# Editing a minibinder against Bacteroides clarus alpha-L-fucosidase

Target, alpha-L-fucosidase: MTAGQIVDNLIDIVSKNGNMMLNVGLRADGSLPETFRDELIKIGNWLKLNGEAIYDTRPFKVYGEGTFSINALVGKKKYADYMYTFTAKDIRFITKENTIYIFILDWPGNGKNIKIQNLNSKEIKNIKSVSFLASREKVRWKQDEDGLYITTPASLIGKYAYAFKVIMK

Starting binder: GLEPDEVEVRIPAFIAEQFMREYPNILSIEKELRLGDKLYRARILSIYRAPEDPNYYIFLIKMLEELPN

Predicted starting complex, target first:
């Protein structure tokens, strides 16, 4: 698995049941094979930006948005092979105290308006701020009964998966 | 043998086990299958360990309807 695949899988697992035992790649030591070492460095760099949304967190009441799908590549052999691919439509929720982290599992584009259905005004009250976690930059947002709408930053910072930090009070 | 509307997908064991934990009713629900550049409404008919390598599962999937991509 590549670093991006591991990161997306970690976020998916944490959002659904918060099983910290499945963070095996994050607990690897320097004794791992050299071919895996580069991927661990990439994951570590991602955690420097996004680890706040992973460590000491809990699942939200709804794990995310997006359609469960199996992605596979047709090969020349008997079996098609599973491809672990997420899109910008795959959204996951992770919580800590008065904070909800919204992970988007691919970049939706700069300056794009995204809708988060499960964080609508009927479900979530008293949003204080919304920021892009990697840059700490506050982002434009609005909320109505159909969703929370976020405008993505003008420039991309980070790789693999992207977190928005929603602080409530 | 496989029917023309069936595909066997080989999935790493830890991922397959995650799917089965997430969806205990996985054999009773319809899911999307992306097979190459095509998208299908599909049903998982059976799940078993790959005979050649126990680090994998095989999902036998029936493609019900091709969907707009």

Every structure and outcome here is a computed prediction, not a laboratory measurement.

## Candidate 1: I11Q

I11Q leaves the binder's predicted hold on the target far looser. In the binder's first strand, Ile11 rests against target Ile70 and Tyr82, and this greasy spot probably suits a polar amide poorly. The candidate cannot be placed reliably, so its contacts are unknown. The starting design remains the incumbent.

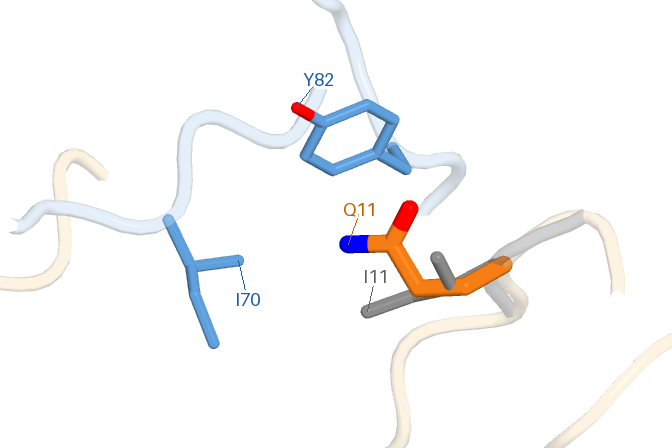
I11Q, overlaid on the earlier pose near target Ile70 and Tyr82, with the old side chain gray, the new one orange and target residues blue. Here and below, any dashes link polar atoms that lie close in one sampled model; the text counts only contacts that most of the models share.

## Candidate 2: I15R+Q18S+R21I

Following I15R+Q18S+R21I, the binder is predicted to bind far more strongly. All three lie in its first helix. Ile15 touches target Tyr82 and Tyr84; arginine keeps these contacts, reaches Phe86, hydrogen-bonds to Tyr82 and forms a salt bridge with Asp12, despite nearing the positive Arg92.

Binder Ser18 retains glutamine's hydrogen bond to target Asp12 and trades contact with Ile13 for a bond to Lys16. Binder Ile21 also meets that lysine, whose charge may have repelled the old arginine. Individual contributions are unresolved, and all three edits enter the incumbent.

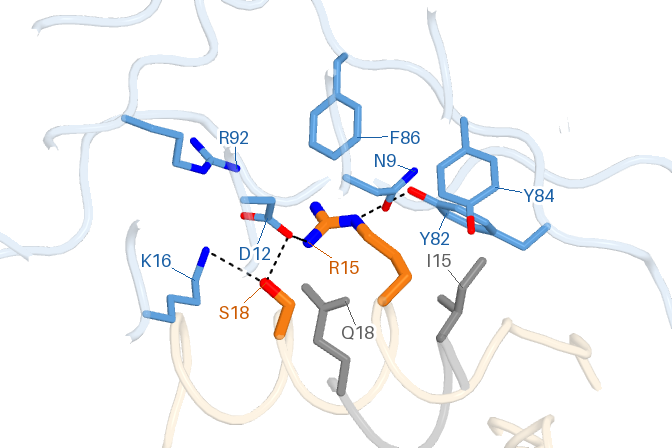
I15R and Q18S beside target Asp12, Lys16, Tyr82, Tyr84 and Phe86.

## Candidate 3: K31M

Under K31M, the predicted interaction is favoured. In the binder's second strand, Lys31 touches target Phe68, while methionine reaches both Phe68 and Ile70. A flexible, uncharged chain plausibly fits this hydrophobic patch better. Binder Ile29 and the backbone of Glu32 also engage target Phe68, and the edit is kept.

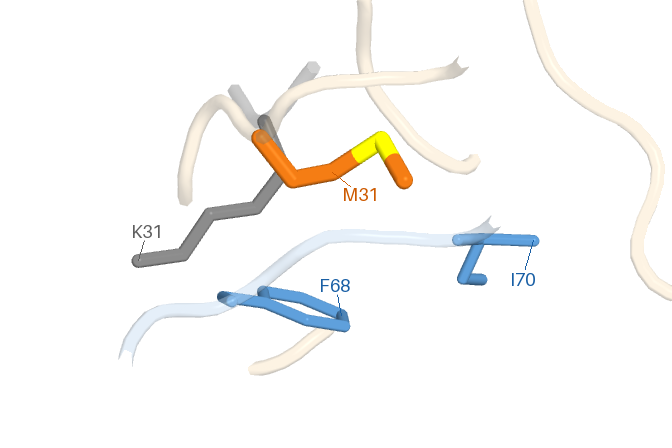
K31M beside target Phe68 and Ile70.

## Candidate 4: R34M+E52R

R34M+E52R leaves the modelled hold about as it was. Binder position 34 still bonds through its backbone to target Ile70 and Ala72 and touches Asn71. The loop edit E52R gives up a salt bridge to target Lys78 and a hydrogen bond to Tyr79, which therefore seem dispensable. The incumbent stands.

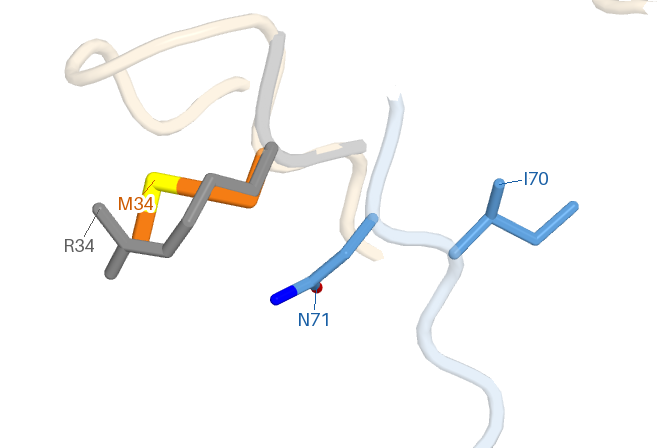
R34M beside target Ile70 and Asn71.

## Candidate 5: S18L+I29Y+E30H

Following S18L+I29Y+E30H, predicted binding is far weaker. Leucine at binder position 18 touches target Ile13 but cannot make serine's hydrogen bonds to Asp12 and Lys16. In the binder's loop, Tyr29 loses isoleucine's contact with target Phe68, and His30 loses a marginal one. Either region could be responsible, and no edit is retained.

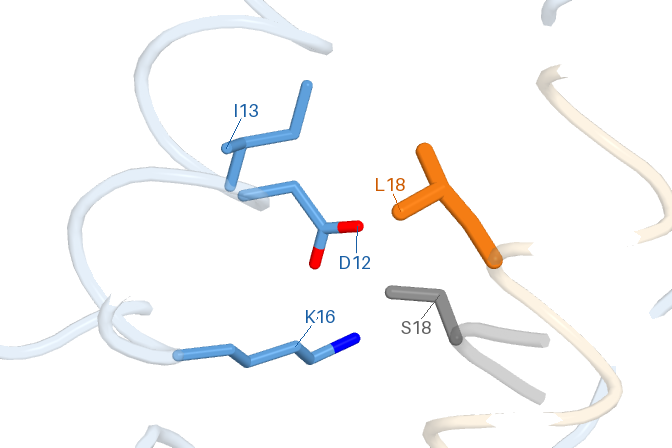
S18L beside target Asp12, Ile13 and Lys16.

## Candidate 6: R15I

Under R15I, the predicted interaction is strongly disfavoured. The restored isoleucine touches target Asn9, Tyr82 and Tyr84, but loses the Asp12 salt bridge, the Tyr82 hydrogen bond and the reach to Phe86. This lone reversal isolates the value of binder Arg15, which probably lies in pairing a long stem for the rings with a charged tip for the acid. Arginine stays.

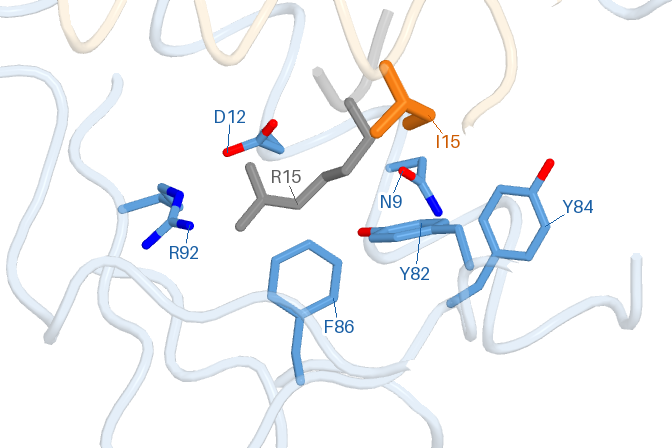
R15I beside target Asp12, Tyr82, Tyr84 and Phe86.

## Candidate 7: P12D+S18V

P12D+S18V leaves the computed hold far looser. At the end of the binder's first strand, Pro12 lies against target Tyr82 and Tyr84; aspartate bonds to Tyr84 but leaves Tyr82. Binder Val18 only grazes target Asp12 and Lys16. A nonpolar residue 18 again accompanies a large loss, though P12D may contribute. Both edits are dropped.

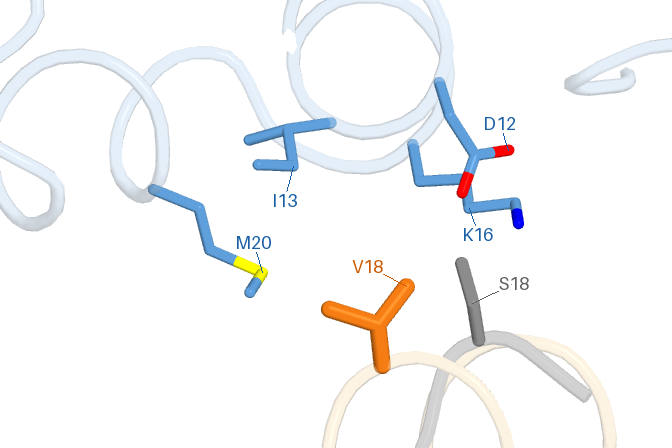
S18V beside target Asp12, Ile13, Lys16 and Met20.

## Candidate 8: F19H+I29V

Following F19H+I29V, the binder is expected to bind more strongly. In its first helix, Phe19 touches target Phe68, Ile70 and Tyr82. Histidine gives up Ile70 but stays against Phe68 and hydrogen-bonds to Tyr82, while binder Val29 preserves the loop's Phe68 contact. A ring with a polar edge may suit this site, although neither edit is tested alone. Both join the incumbent.

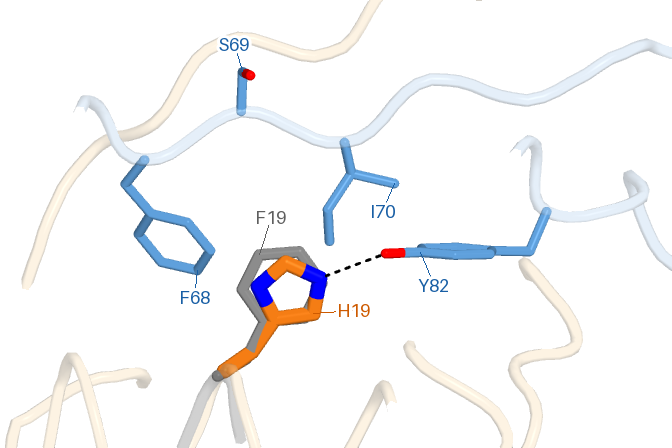
F19H beside target Phe68, Ile70 and Tyr82.

## Candidate 9: E8L+A50D

Under E8L+A50D, the predicted interaction is essentially unaffected. Like glutamate, leucine in the binder's first strand touches target Tyr79 and bonds through its backbone to Ala80; it also reaches Lys78. Binder Asp50, in a loop, merely brushes target Tyr79. The incumbent is unchanged.

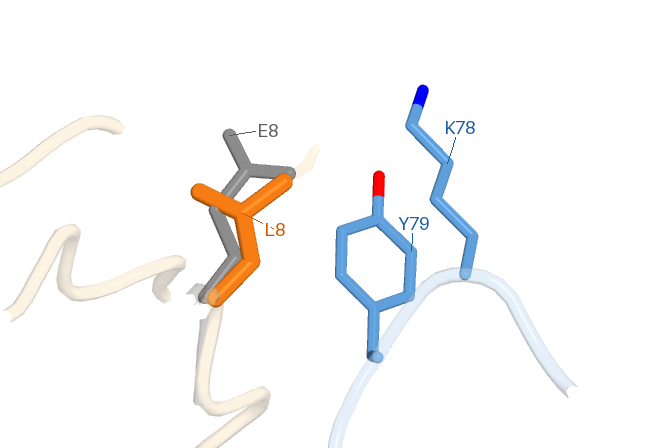
E8L beside target Lys78 and Tyr79.

## Candidate 10: F14E+Y23H+M31F

F14E+Y23H+M31F leaves the predicted hold looser. In the binder's first helix, Phe14 covers target Met1, Asn9 and Tyr84, whereas glutamate scarcely reaches Tyr84. In the following loop, His23 keeps tyrosine's contact with target Phe68 but loses the hydrogen bond to its backbone.

Binder Phe31 has the same partners as methionine, yet nearby Val29 and Glu32 lose contacts, perhaps through crowding. The causes cannot be separated here, and the candidate is set aside.

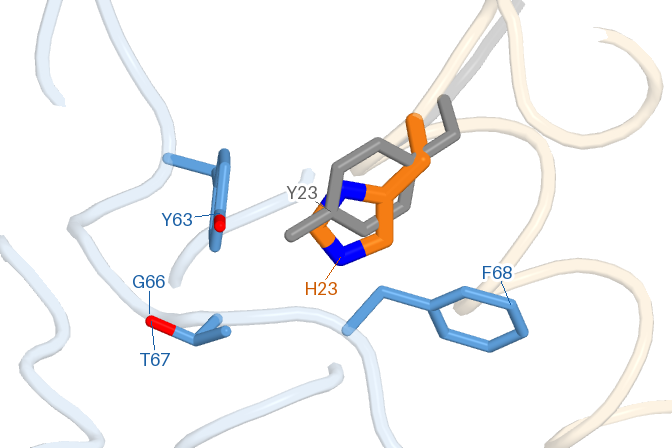
Y23H beside target Tyr63, Gly66, Thr67 and Phe68.

## Candidate 11: E8L+Y23H

Following E8L+Y23H, modelled binding is about as strong as before. Binder Leu8 again adds target Lys78, and His23 again loses the bond to Phe68. Since Y23H is tolerated here, F14E or M31F more likely explains the previous loss. The incumbent stays.

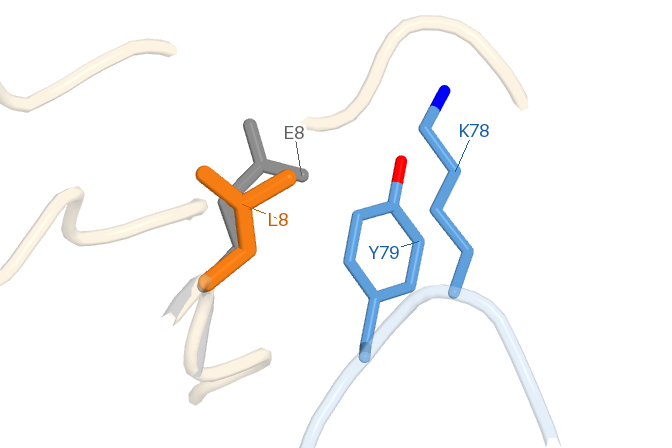
E8L beside target Lys78 and Tyr79.

## Candidate 12: Y23H+G36M+A42G

Under Y23H+G36M+A42G, the computed interaction is little changed. Just past the binder's second strand, Met36 keeps glycine's backbone bond to target Ala72 and adds contact with Leu73 and Val74. Binder His23 behaves as before, and position 42 has no lasting target contact. The extra surface brings no net gain, and nothing is carried forward.

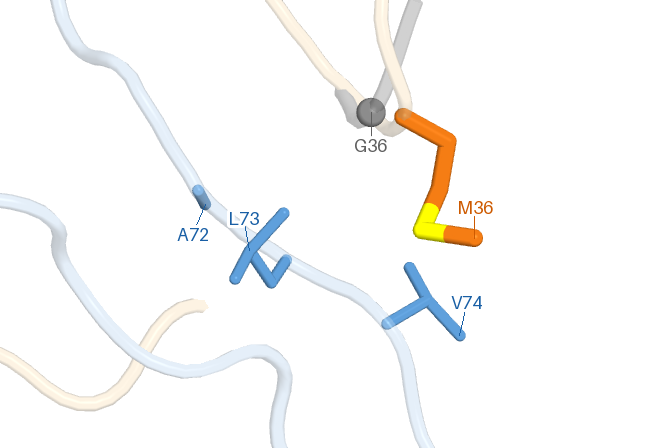
G36M beside target Ala72, Leu73 and Val74.

## Candidate 13: E8V+E22Q

E8V+E22Q leaves the expected hold far looser. Binder Val8 keeps glutamate's contacts, although Arg10 loses its backbone bond to target Tyr82. In the binder's first helix, Glu22 forms salt bridges with target Lys16 and Arg92; glutamine offers only neutral hydrogen bonds to Lys16 and Tyr63. The lost charge is the likelier cause, even though glutamate sits near target Asp12. Neither edit is kept.

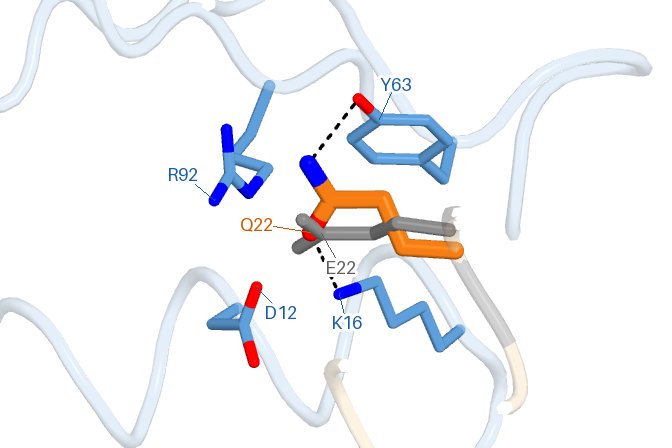
E22Q beside target Asp12, Lys16, Tyr63 and Arg92.

## Candidate 14: E8L+Y23H+M63R

Following E8L+Y23H+M63R, predicted binding is much as before. Binder Leu8 keeps its contacts with target Tyr79 and Ala80, and His23 still touches Phe68 without bonding to it. Position 63, in the binder's fourth strand, engages the target as neither methionine nor arginine. The incumbent remains.

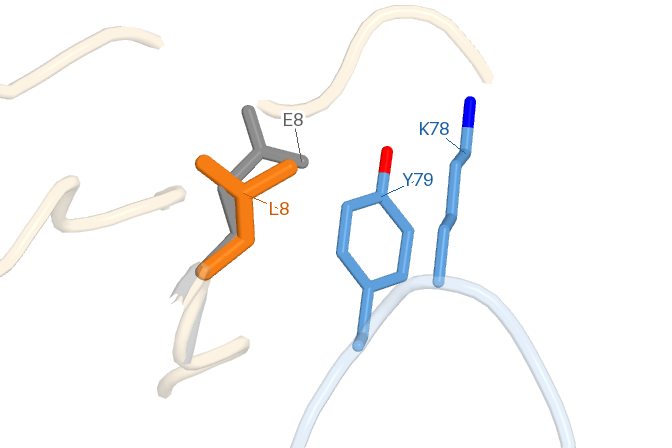
E8L beside target Lys78 and Tyr79.

## Candidate 15: I21F+I58A

Under I21F+I58A, the modelled interaction is practically unaffected. Phenylalanine at binder position 21 lies against target Lys16 just as isoleucine does. Alanine in the binder's fourth strand loses Ile58's contact with target Tyr79, which appears peripheral. Neither edit is adopted.

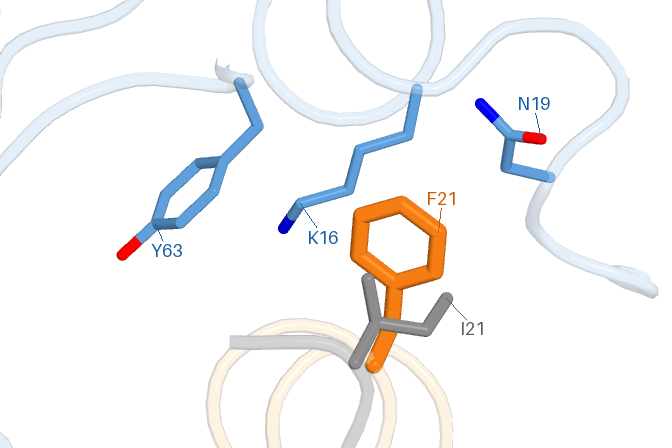
I21F beside target Lys16, Asn19 and Tyr63.

## Candidate 16: F14D+H19D+Y23H

F14D+H19D+Y23H leaves the predicted hold far looser. Binder Asp14 abandons target Met1 and Asn9 and hardly meets Tyr84. Binder Asp19 still touches target Phe68 but loses the Tyr82 hydrogen bond, and His23 loses its usual bond. Short acids probably cover these rings poorly and may be repelled by target Asp12. The incumbent stands.

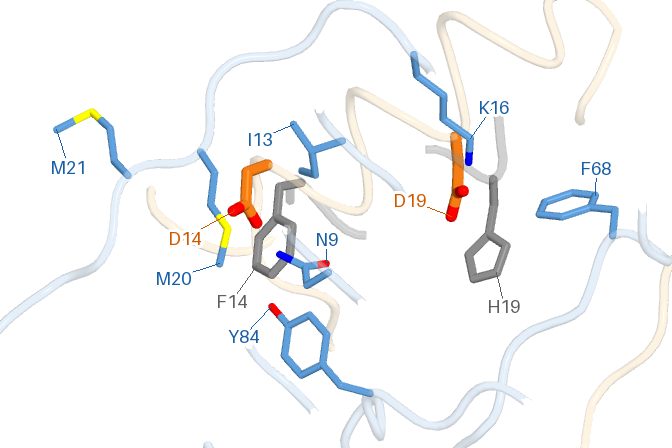
F14D and H19D near target Asn9, Phe68 and Tyr84.

## Candidate 17: E8A+I11L+E32D

Following E8A+I11L+E32D, computed binding is about as strong as before. Binder Ala8 and Asp32 preserve the backbone bonds to target Ala80, Phe68 and Ile70, which need no particular side chain. Binder Leu11 touches target Tyr82 as isoleucine does, consistent with a preference for nonpolar residues there. The incumbent is retained.

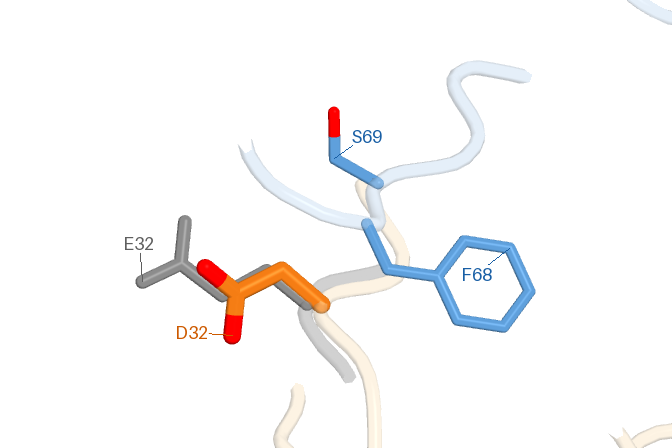
E32D beside target Phe68 and Ser69.

## Candidate 18: Y23H

Under Y23H alone, the predicted interaction is about the same. Histidine stays against target Phe68 without tyrosine's bond to its backbone. That bond thus seems to add little, pointing to the accompanying edits in candidates 10 and 16. Tyrosine stays.

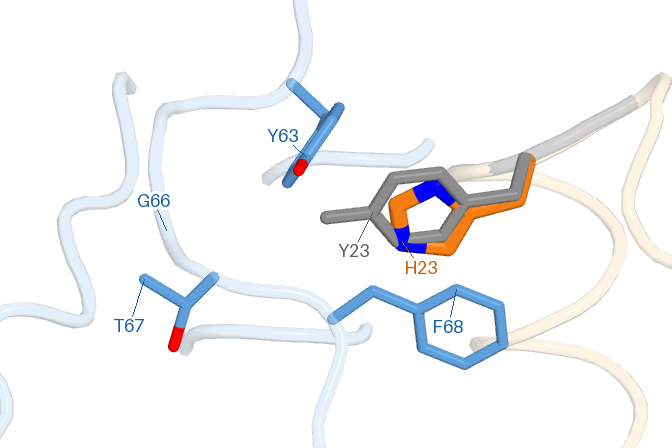
Y23H beside target Tyr63, Gly66, Thr67 and Phe68.

## Candidate 19: R10L+R15H+L35K

R10L+R15H+L35K leaves the modelled hold far looser. In the binder's first strand, Leu10 keeps arginine's backbone bonds but loses the salt bridge to target Asp81. Binder His15 touches target Tyr82 and Tyr84, yet forfeits Phe86 and the polar links to Asn9, Asp12 and Tyr82. In the second strand, Lys35 keeps target Val74 but loses Ala72. The result agrees with candidate 6, though any of these edits may contribute, and none is kept.

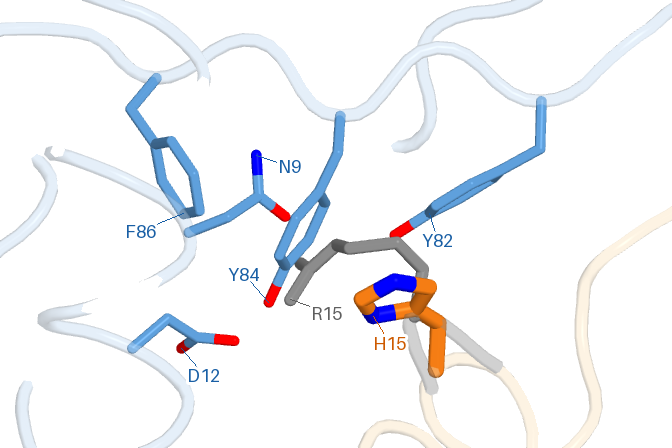
R15H beside target Asn9, Asp12, Tyr82, Tyr84 and Phe86.

## The final design

The best design is candidate 8, which carries I15R+Q18S+F19H+R21I+I29V+K31M. Its interface is confidently modelled, and its predicted binding is far stronger than that of the starting design.

Final binder: GLEPDEVEVRIPAFRAESHMIEYPNILSVEMELRLGDKLYRARILSIYRAPEDPNYYIFLIKMLEELPN

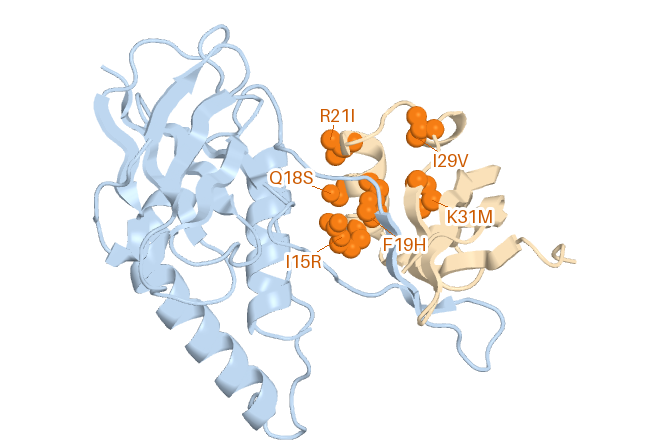
The final complex, with the target pale blue, the binder pale orange and side chains that differ from the start as orange spheres.

## What this target wants

The predictions favour a binder whose first two strands pair with the target's backbone, around Ala80 to Tyr82 and Phe68 to Ala72, while its helix matches the target's charges and rings. Single edits support arginine at binder position 15, bridging target Asp12 and the aromatic cluster, methionine at 31, against Phe68 and Ile70, and a nonpolar residue at 11, against Tyr82.

Combined edits suggest, less firmly, that the binder needs a small polar residue at 18 for target Asp12 and Lys16, and an acid at 22 for Lys16 and Arg92. They also favour phenylalanine at 14 near target Tyr84, histidine at 19 between Phe68 and Tyr82, and compact nonpolar residues at 21 and 29.

The changes to avoid are glutamine at binder position 11 and loss of Arg15, and probably nonpolar residues at 18, acids at 14 or 19, and neutralizing 22. Binder positions 8, 23, 32, 34, 36, 52 and 58 accept some substitution with little predicted effect.